# Changing a minibinder against Archease

The target was Archease from Polyangium: MTPGPNGPRHSFEDHTAEVRLVLCAPTLPELFAEAGRALAELAVGEGTPLPEPTGEPVSISLTSVDRDALLVDWLNELVYHTEVDARAYVTFRFDELDQDHLVAQVRGAEVPGLRPLVKAATLHDVHITEDSNGYSVRVVLDI

The starting binder was: SLEDLIDPEMTEEQLRMIEVLLGQYERHKRDAEERGSPRAMRIVRDNQLRFNYINLRDSGDPYSEEFLEKLGEVLGVDLEELRREREERRRR

Backbone model:
Amino acid sequence: MTPGPNGPRHSFEDHTAEVRLVLCAPTLPELFAEAGRALAELAVGEGTPLPEPTGEPVSISLTSVDRDALLVDWLNELVYHTEVDARAYVTFRFDELDQDHLVAQVRGAEVPGLRPLVKAATLHDVHITEDSNGYSVRVVLDI
Amino acid sequence: SLEDLIDPEMTEEQLRMIEVLLGQYERHKRDAEERGSPRAMRIVRDNQLRFNYINLRDSGDPYSEEFLEKLGEVLGVDLEELRREREERRRR
């Protein structure tokens, strides 16, 4: 059992051709970073420790139509870079993150046998909710 | 061009989804062009069509088959191949 109900966390709910990513975190930057870590976990294989990053950071700058779409854009940016670069991106630093815009520096590592299983994050039914404990969201990932 | 796909009769949710599509496509296309990478361009097309086709067909919003076919032609992607691939994964 993972301790720390106030820290960022995620889980996966199985599906035939898709996976539902369930996230929660105390802050929005932590929510977005945990989303990125979840993608990396799928790419290296569940249960495999994430590698230490190497090489140059990749800068990601996004403007989207709203906060929910921004998260989906963020995930799809990471999906794109993972496939193109053949790297699992594992650390995420946000220079800016607000309701419809982000600027991030991300670092990754080459992984032998990298499995970029996720093809896209879908916008359908994505809604970030906020309460006294922080933020939560569910996103369907197409694999 | 992708702007030719915008229909003024679309609902606000349809326009929102298309705007997200266009933004993603333009960003990734620009990056792939800057790389000069045919592999990156193929990835852009595959990811954009998969994202949009699945979102549009399964969202409950009625996009016409004509619009979806036109979108596939604009993006240069084989919609029958994507439909077949998705069906095969659902059977597992």

All structures and binding outcomes described here were predicted by a model rather than measured.

Variant 1. With G23I+H28D+R39E, the binder ranked far worse than the start, which remained the working design. The model could not place the variant reliably. Binder His28 had hydrogen-bonded to target Glu77, and binder Arg39 to the backbone of target Glu83 and Val84. Adding acids beside this acidic surface may have caused repulsion, although the bulk replacing binder Gly23 could also have contributed.

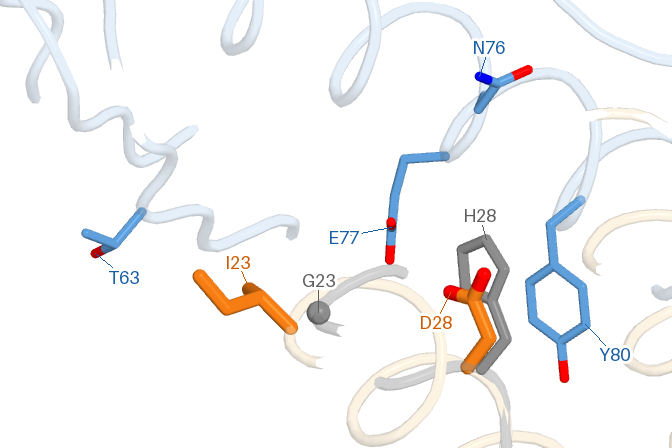
H28D and G23I overlaid on the earlier pose near target Thr63, Glu77 and Tyr80, with old side chains gray, new ones orange and target residues blue. Only one of the repeated predictions is pictured each time, with dashes for its possible hydrogen bonds; the discussion ignores those that don't recur across predictions.

Variant 2. H28F+N47F was predicted to be harmless but no improvement, and was not kept. The binder gave up hydrogen bonds to target Glu77 and Glu83. In exchange, its Phe28 lay against target Asn76, Glu77 and Tyr80, and its Phe47 against Asn76, Val79 and Ala120. New packing may have balanced the lost polar bonds.

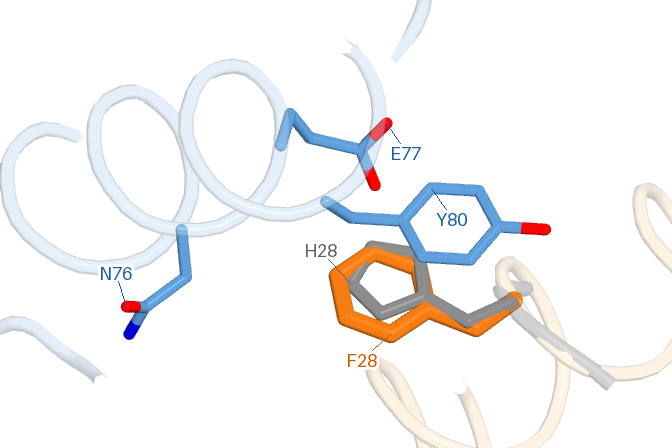
H28F beside target Asn76, Glu77 and Tyr80.

Variant 3. V74R+R86Y left the ranking about the same and was set aside. Binder position 74 made no lasting contact with either side chain, while binder Tyr86 only grazed target Glu18 and Asp142, much as arginine had grazed Asp142.

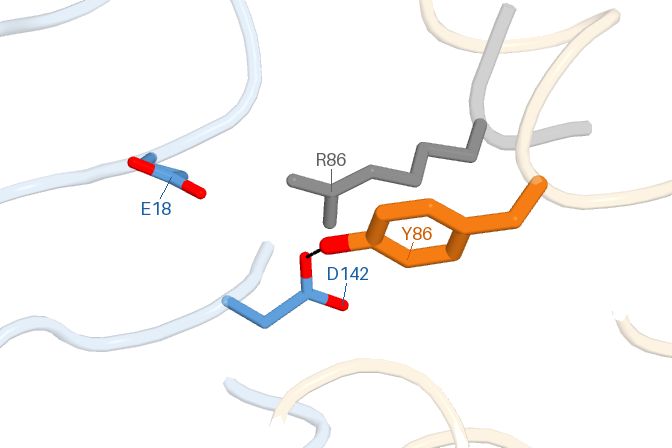
R86Y near target Glu18 and Asp142.

Variant 4. H28Q+R90F was expected neither to help nor to hurt, so the working design stood. Glutamine, which can donate and accept hydrogen bonds like histidine, preserved the links to target Glu77 and Tyr80 and added one to the Asn76 backbone. Binder Phe90 settled against target Thr16 and Ala17, but the extra contacts brought no evident gain.

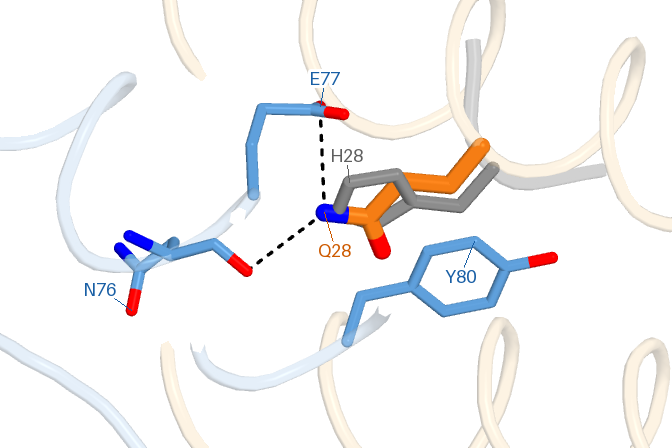
H28Q with target Asn76, Glu77 and Tyr80.

Variant 5. L21A+N47F was predicted to bind more tightly and became the working design. Binder position 47 traded a hydrogen bond to target Glu83 for ring packing against Asn76 and Ala120, while binder Arg27 gained packing against target Glu77. Burying the ring plausibly helped, yet N47F had brought no net gain alongside H28F. Either H28F had masked its benefit, or L21A contributed indirectly despite lacking a persistent target contact.

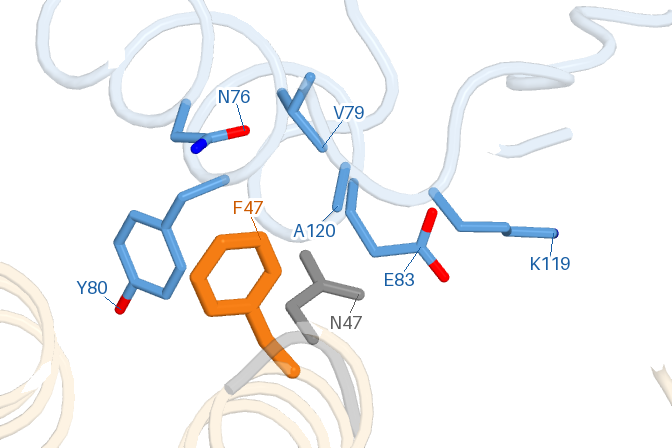
N47F among target Asn76, Val79, Glu83 and Ala120.

Variant 6. I43V+F47Y ranked worse and was dropped. Binder Val43 still met target Tyr80, Glu83 and Val84, and binder Tyr47 added a hydrogen bond to target Asn76, but binder Arg27 lost its packing against target Glu77. Valine may have filled the space less well, or the new hydrogen bond may not have repaid the cost of stripping water from a hydroxyl.

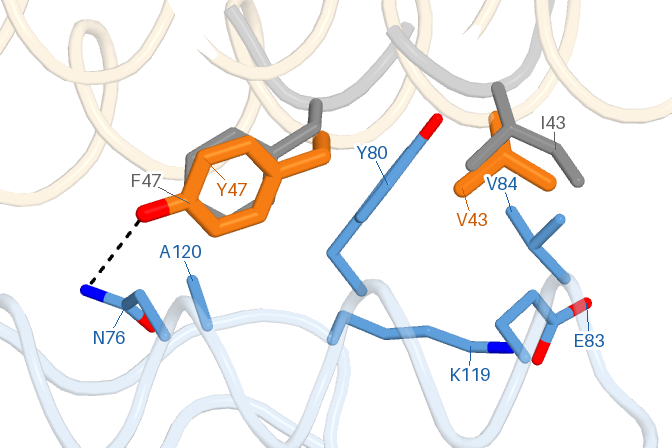
I43V and F47Y against target Asn76, Tyr80, Val84 and Ala120.

Variant 7. By the model, R39E+L82I+R90F was about as likely to bind as the working design, which stayed. Binder position 39 lost its hydrogen bonding to the backbone of target Glu83 and Val84. Binder Ile82 remained off the interface, and Phe90 lay against target Thr16 and Ala17. Binder Arg39 thus looked dispensable, shifting suspicion in variant 1 toward G23I or H28D.

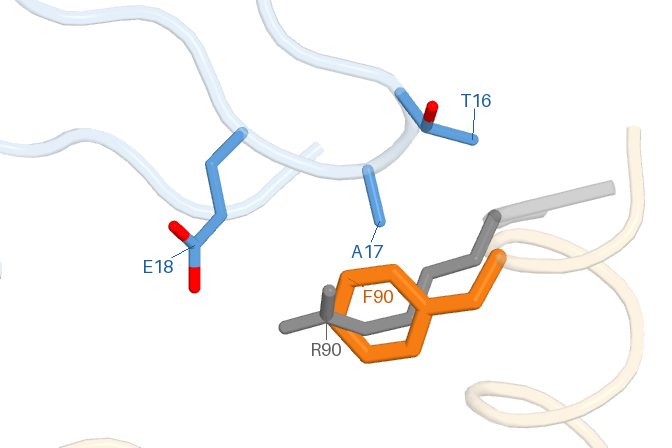
R90F beside target Thr16, Ala17 and Glu18.

Variant 8. R35W+F47L+F51I was predicted to be very harmful and was rejected. No dependable binding mode emerged. Binder Arg35 had formed a salt bridge with target Asp85, which tryptophan cannot reproduce. Binder Phe47 had covered target Asn76 and Ala120, and binder Phe51 had covered target Val72 and Leu123. Shrinking both rings may have left gaps, but the effects could not be separated.

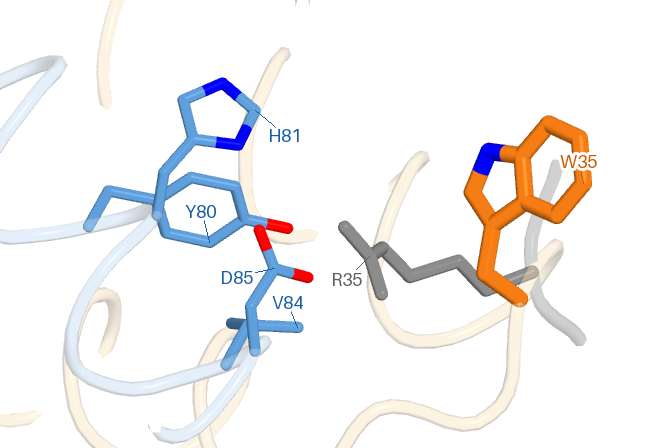
R35W superimposed on the earlier pose near target Val84 and Asp85.

Variant 9. E19W+H28V+D31L made binding far less likely, by the model, and was discarded. Its position on the target was uncertain. Binder His28 and Asp31 had hydrogen-bonded to target Glu77 and Tyr80 respectively, which valine and leucine side chains cannot do. Tryptophan also added bulk where binder Glu19 had rested against target Val65.

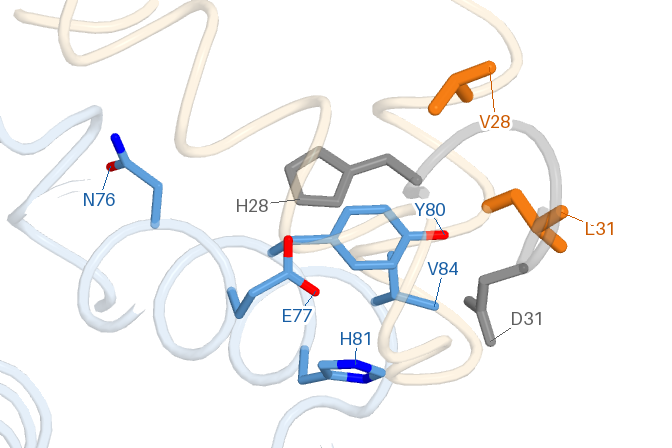
H28V and D31L overlaid on the earlier pose around target Glu77 and Tyr80.

Variant 10. Predicted binding was much weaker with Q24F+R35A+R90W, which was not adopted. Binder position 24 exchanged its hydrogen bond to target Asp73 for packing against Asn76 and Tyr80, and R35A removed the salt bridge to target Asp85. Binder His28 and Asp31 also lost their hydrogen bonds to target Tyr80. New packing, including binder Trp90 against target Thr16 and Ala17, apparently could not replace this polar network.

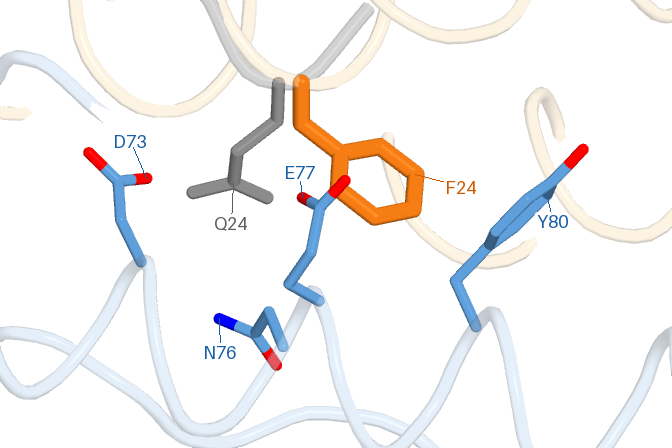
Q24F among target Asp73, Asn76 and Tyr80.

Variant 11. F47N+N55D was expected to hurt and was left behind. Back as asparagine, binder position 47 only brushed target Val79, Glu83 and Lys119. Binder Asp55 kept a hydrogen bond to the backbone of target Leu123 and added one to His124. The result fitted a useful role for the ring, although partly burying a new charge could also have been costly.

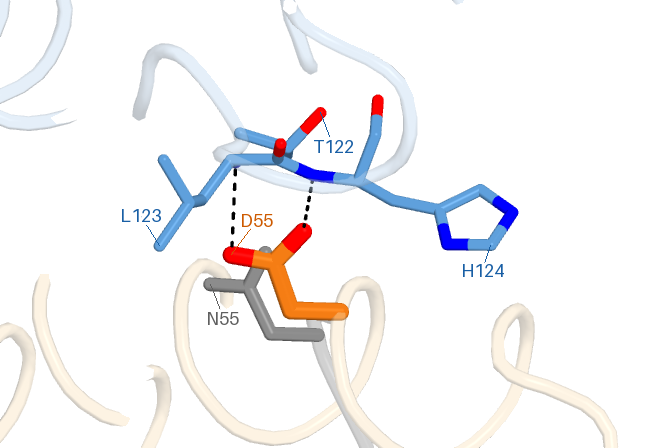
N55D beside target Thr122, Leu123 and His124.

Variant 12. R39E+I54Y ranked about level with the working design and did not replace it. Losing the hydrogen bonds of binder Arg39 again appeared tolerable. Binder Tyr54 gave up contact with target Thr122 but stayed against Asp142 and hydrogen-bonded to it, perhaps an even exchange.

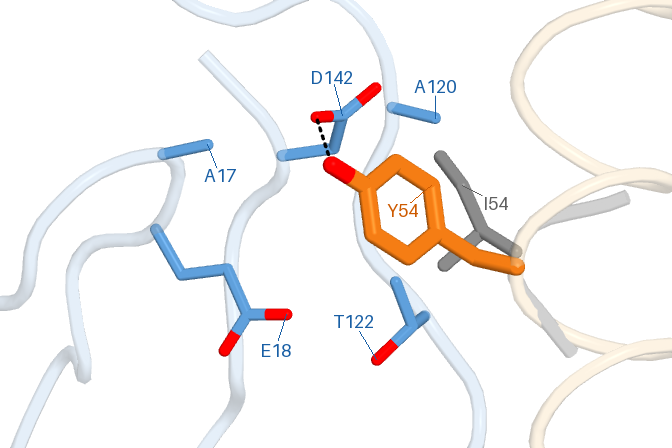
I54Y near target Thr122 and Asp142.

Variant 13. R27F+R50V ranked far worse and was rejected. The model found no convincing arrangement for the complex. Binder Arg27 had formed salt bridges with target Asp73 and Glu77, and binder Arg50 with target Asp142. Hydrophobic replacements offered these carboxylates neither charge nor hydrogen bonds, a likely cause, though either change could have dominated.

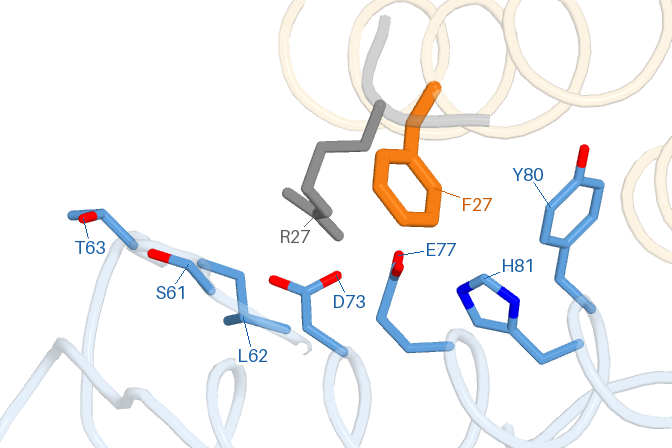
R27F placed on the earlier pose near target Leu62, Asp73 and Glu77.

Variant 14. V20E+R90V was expected to hurt badly and was dropped. Its bound geometry was unresolved. Binder Val20 had nestled against target Val65 and Leu123, a nonpolar patch poorly suited to a carboxylate. Because binder position 90 had already tolerated losing its arginine, V20E was the likelier cause.

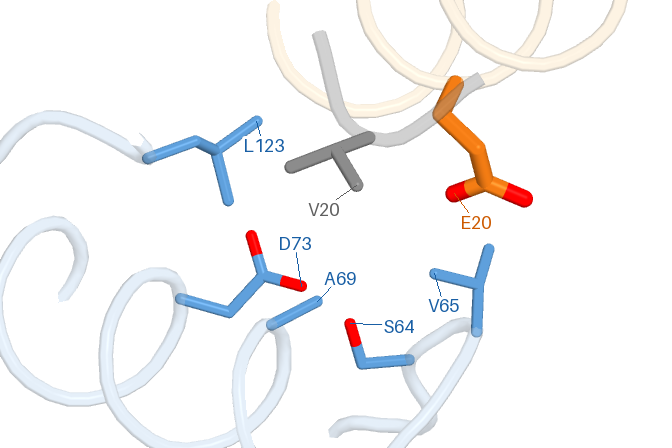
V20E superimposed on the earlier pose near target Val65, Ala69 and Leu123.

Variant 15. Q24K+R50H was much less likely to bind, by the model, and was not kept. No trustworthy pose was obtained. Binder Gln24 had hydrogen-bonded to target Asp73. Lysine would seem to complement that acid, but may have fitted poorly beside binder Arg27. Histidine, shorter than arginine and mostly neutral, probably could not maintain the salt bridge to target Asp142.

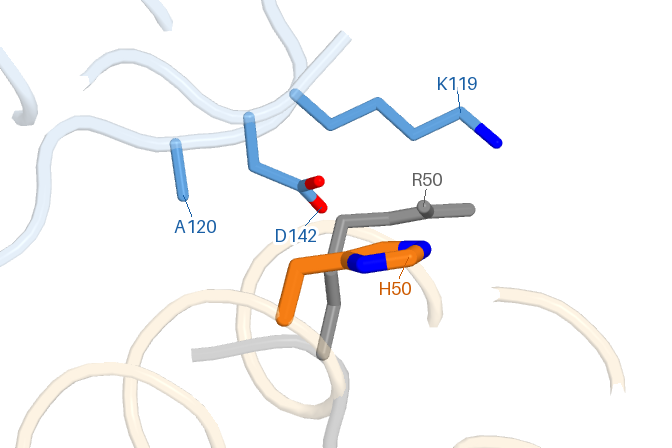
R50H with target Lys119, Ala120 and Asp142.

Variant 16. R16Y+M17P+V44A ranked better, and all three changes entered the working design. Binder Tyr16 replaced a salt bridge to target Asp66 with a hydrogen bond and spread across Val65, Asp66 and Leu123. A ring bearing a hydroxyl plausibly suited this mixed surface. Binder Pro17 and Ala44 kept only faint contact with target Leu123 and Tyr80 respectively, while binder Gln24 and Phe47 gained packing against target Asn76 and Val79. The smaller residues may therefore have helped the helices settle.

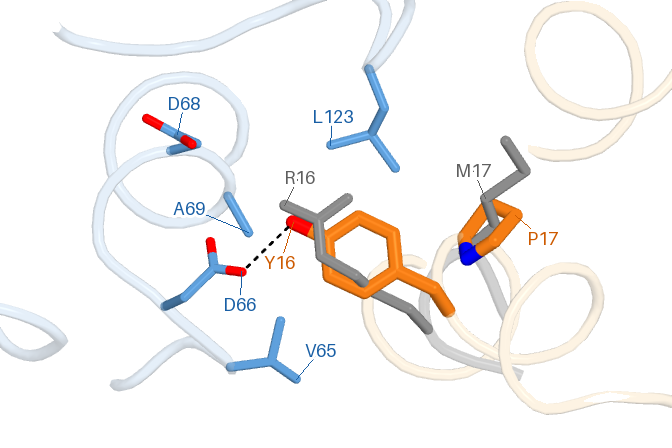
R16Y and M17P beside target Val65, Asp66 and Leu123.

Variant 17. Q24K+N55F+R86I was predicted to bind far more weakly and was discarded. The model could not settle on a placement. The changes replaced binder side chains that had hydrogen-bonded to target Asp73 and the Leu123 backbone, and formed salt bridges with target Glu18 and Asp142. Q24K again accompanied a large decline, but was never tested alone.

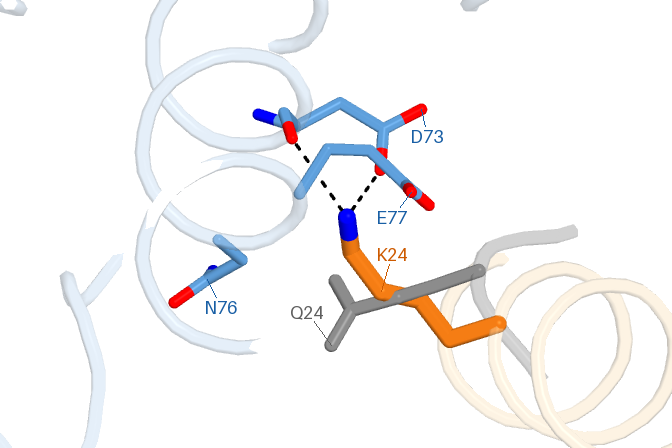
Q24K near target Asp73, Asn76 and Glu77.

Variant 18. M10F+Y16R+A44V was predicted to be harmful, so the working design stayed. Binder Phe10 made no sustained target contact. Binder Arg16 recovered its salt bridge to target Asp66 but lost Leu123, and binder Val44 returned to target Tyr80 as binder Phe47 lost target Val79. Since binder Pro17 remained, this suggested that R16Y, V44A or both had contributed to the earlier gain, although M10F might have had its own cost.

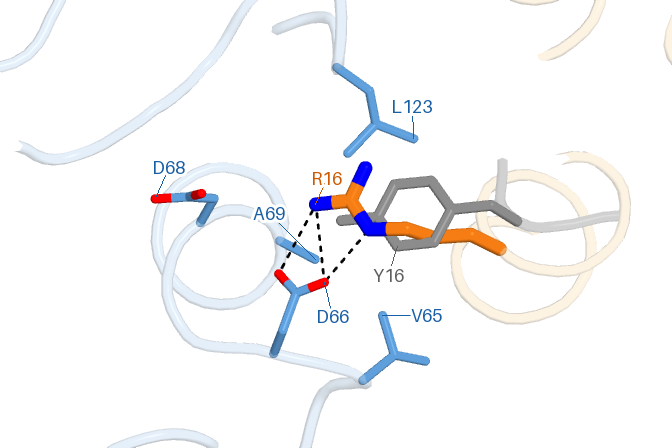
Y16R beside target Val65, Asp66 and Leu123.

The best design overall was variant 16, which carried R16Y+M17P+L21A+V44A+N47F and ranked far better than the start: SLEDLIDPEMTEEQLYPIEVALGQYERHKRDAEERGSPRAMRIARDFQLRFNYINLRDSGDPYSEEFLEKLGEVLGVDLEELRREREERRRR

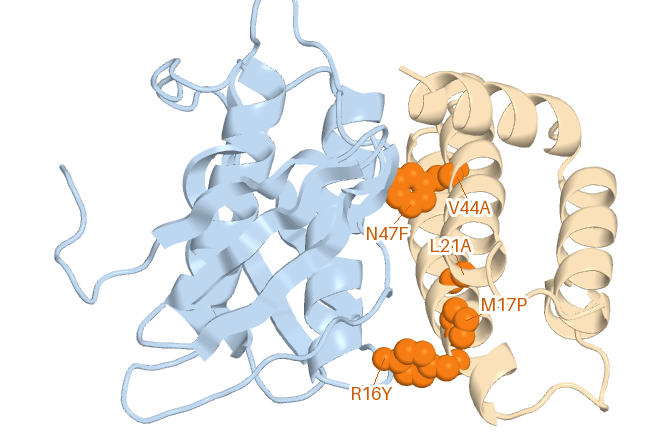
The final complex, with the target pale blue, the binder pale orange and side chains that differ from the start as orange spheres.

For this target, the predictions favored a binder whose first two helices combined hydrophobic packing with well-placed polar groups. The packing came from binder Tyr16 and Val20 against target Val65 and Leu123, binder Phe51 against target Val72 and Leu123, binder Phe47 against target Asn76, Val79 and Ala120, and binder Ile43 against target Tyr80 and Val84.

Facing the target's acids, the predictions favored binder arginines: position 27 for target Asp73 and Glu77, 35 for Asp85, and 57, 86 and 89 around Glu18 and Asp142. Binder Arg50 also seemed worth keeping, although it finally just rested against target Lys119. Binder positions 24, 28, 31 and 55 suited hydrogen-bonding side chains, though 28 also accepted phenylalanine alongside N47F. Positions 39, 54, 74 and 90 appeared tolerant.

The predictions disfavored variants that put acids at binder positions 20 or 28, put lysine at 24, shrank the rings at 47 and 51, or removed several polar partners together. Because changes always came in groups, each single-position preference remained an inference.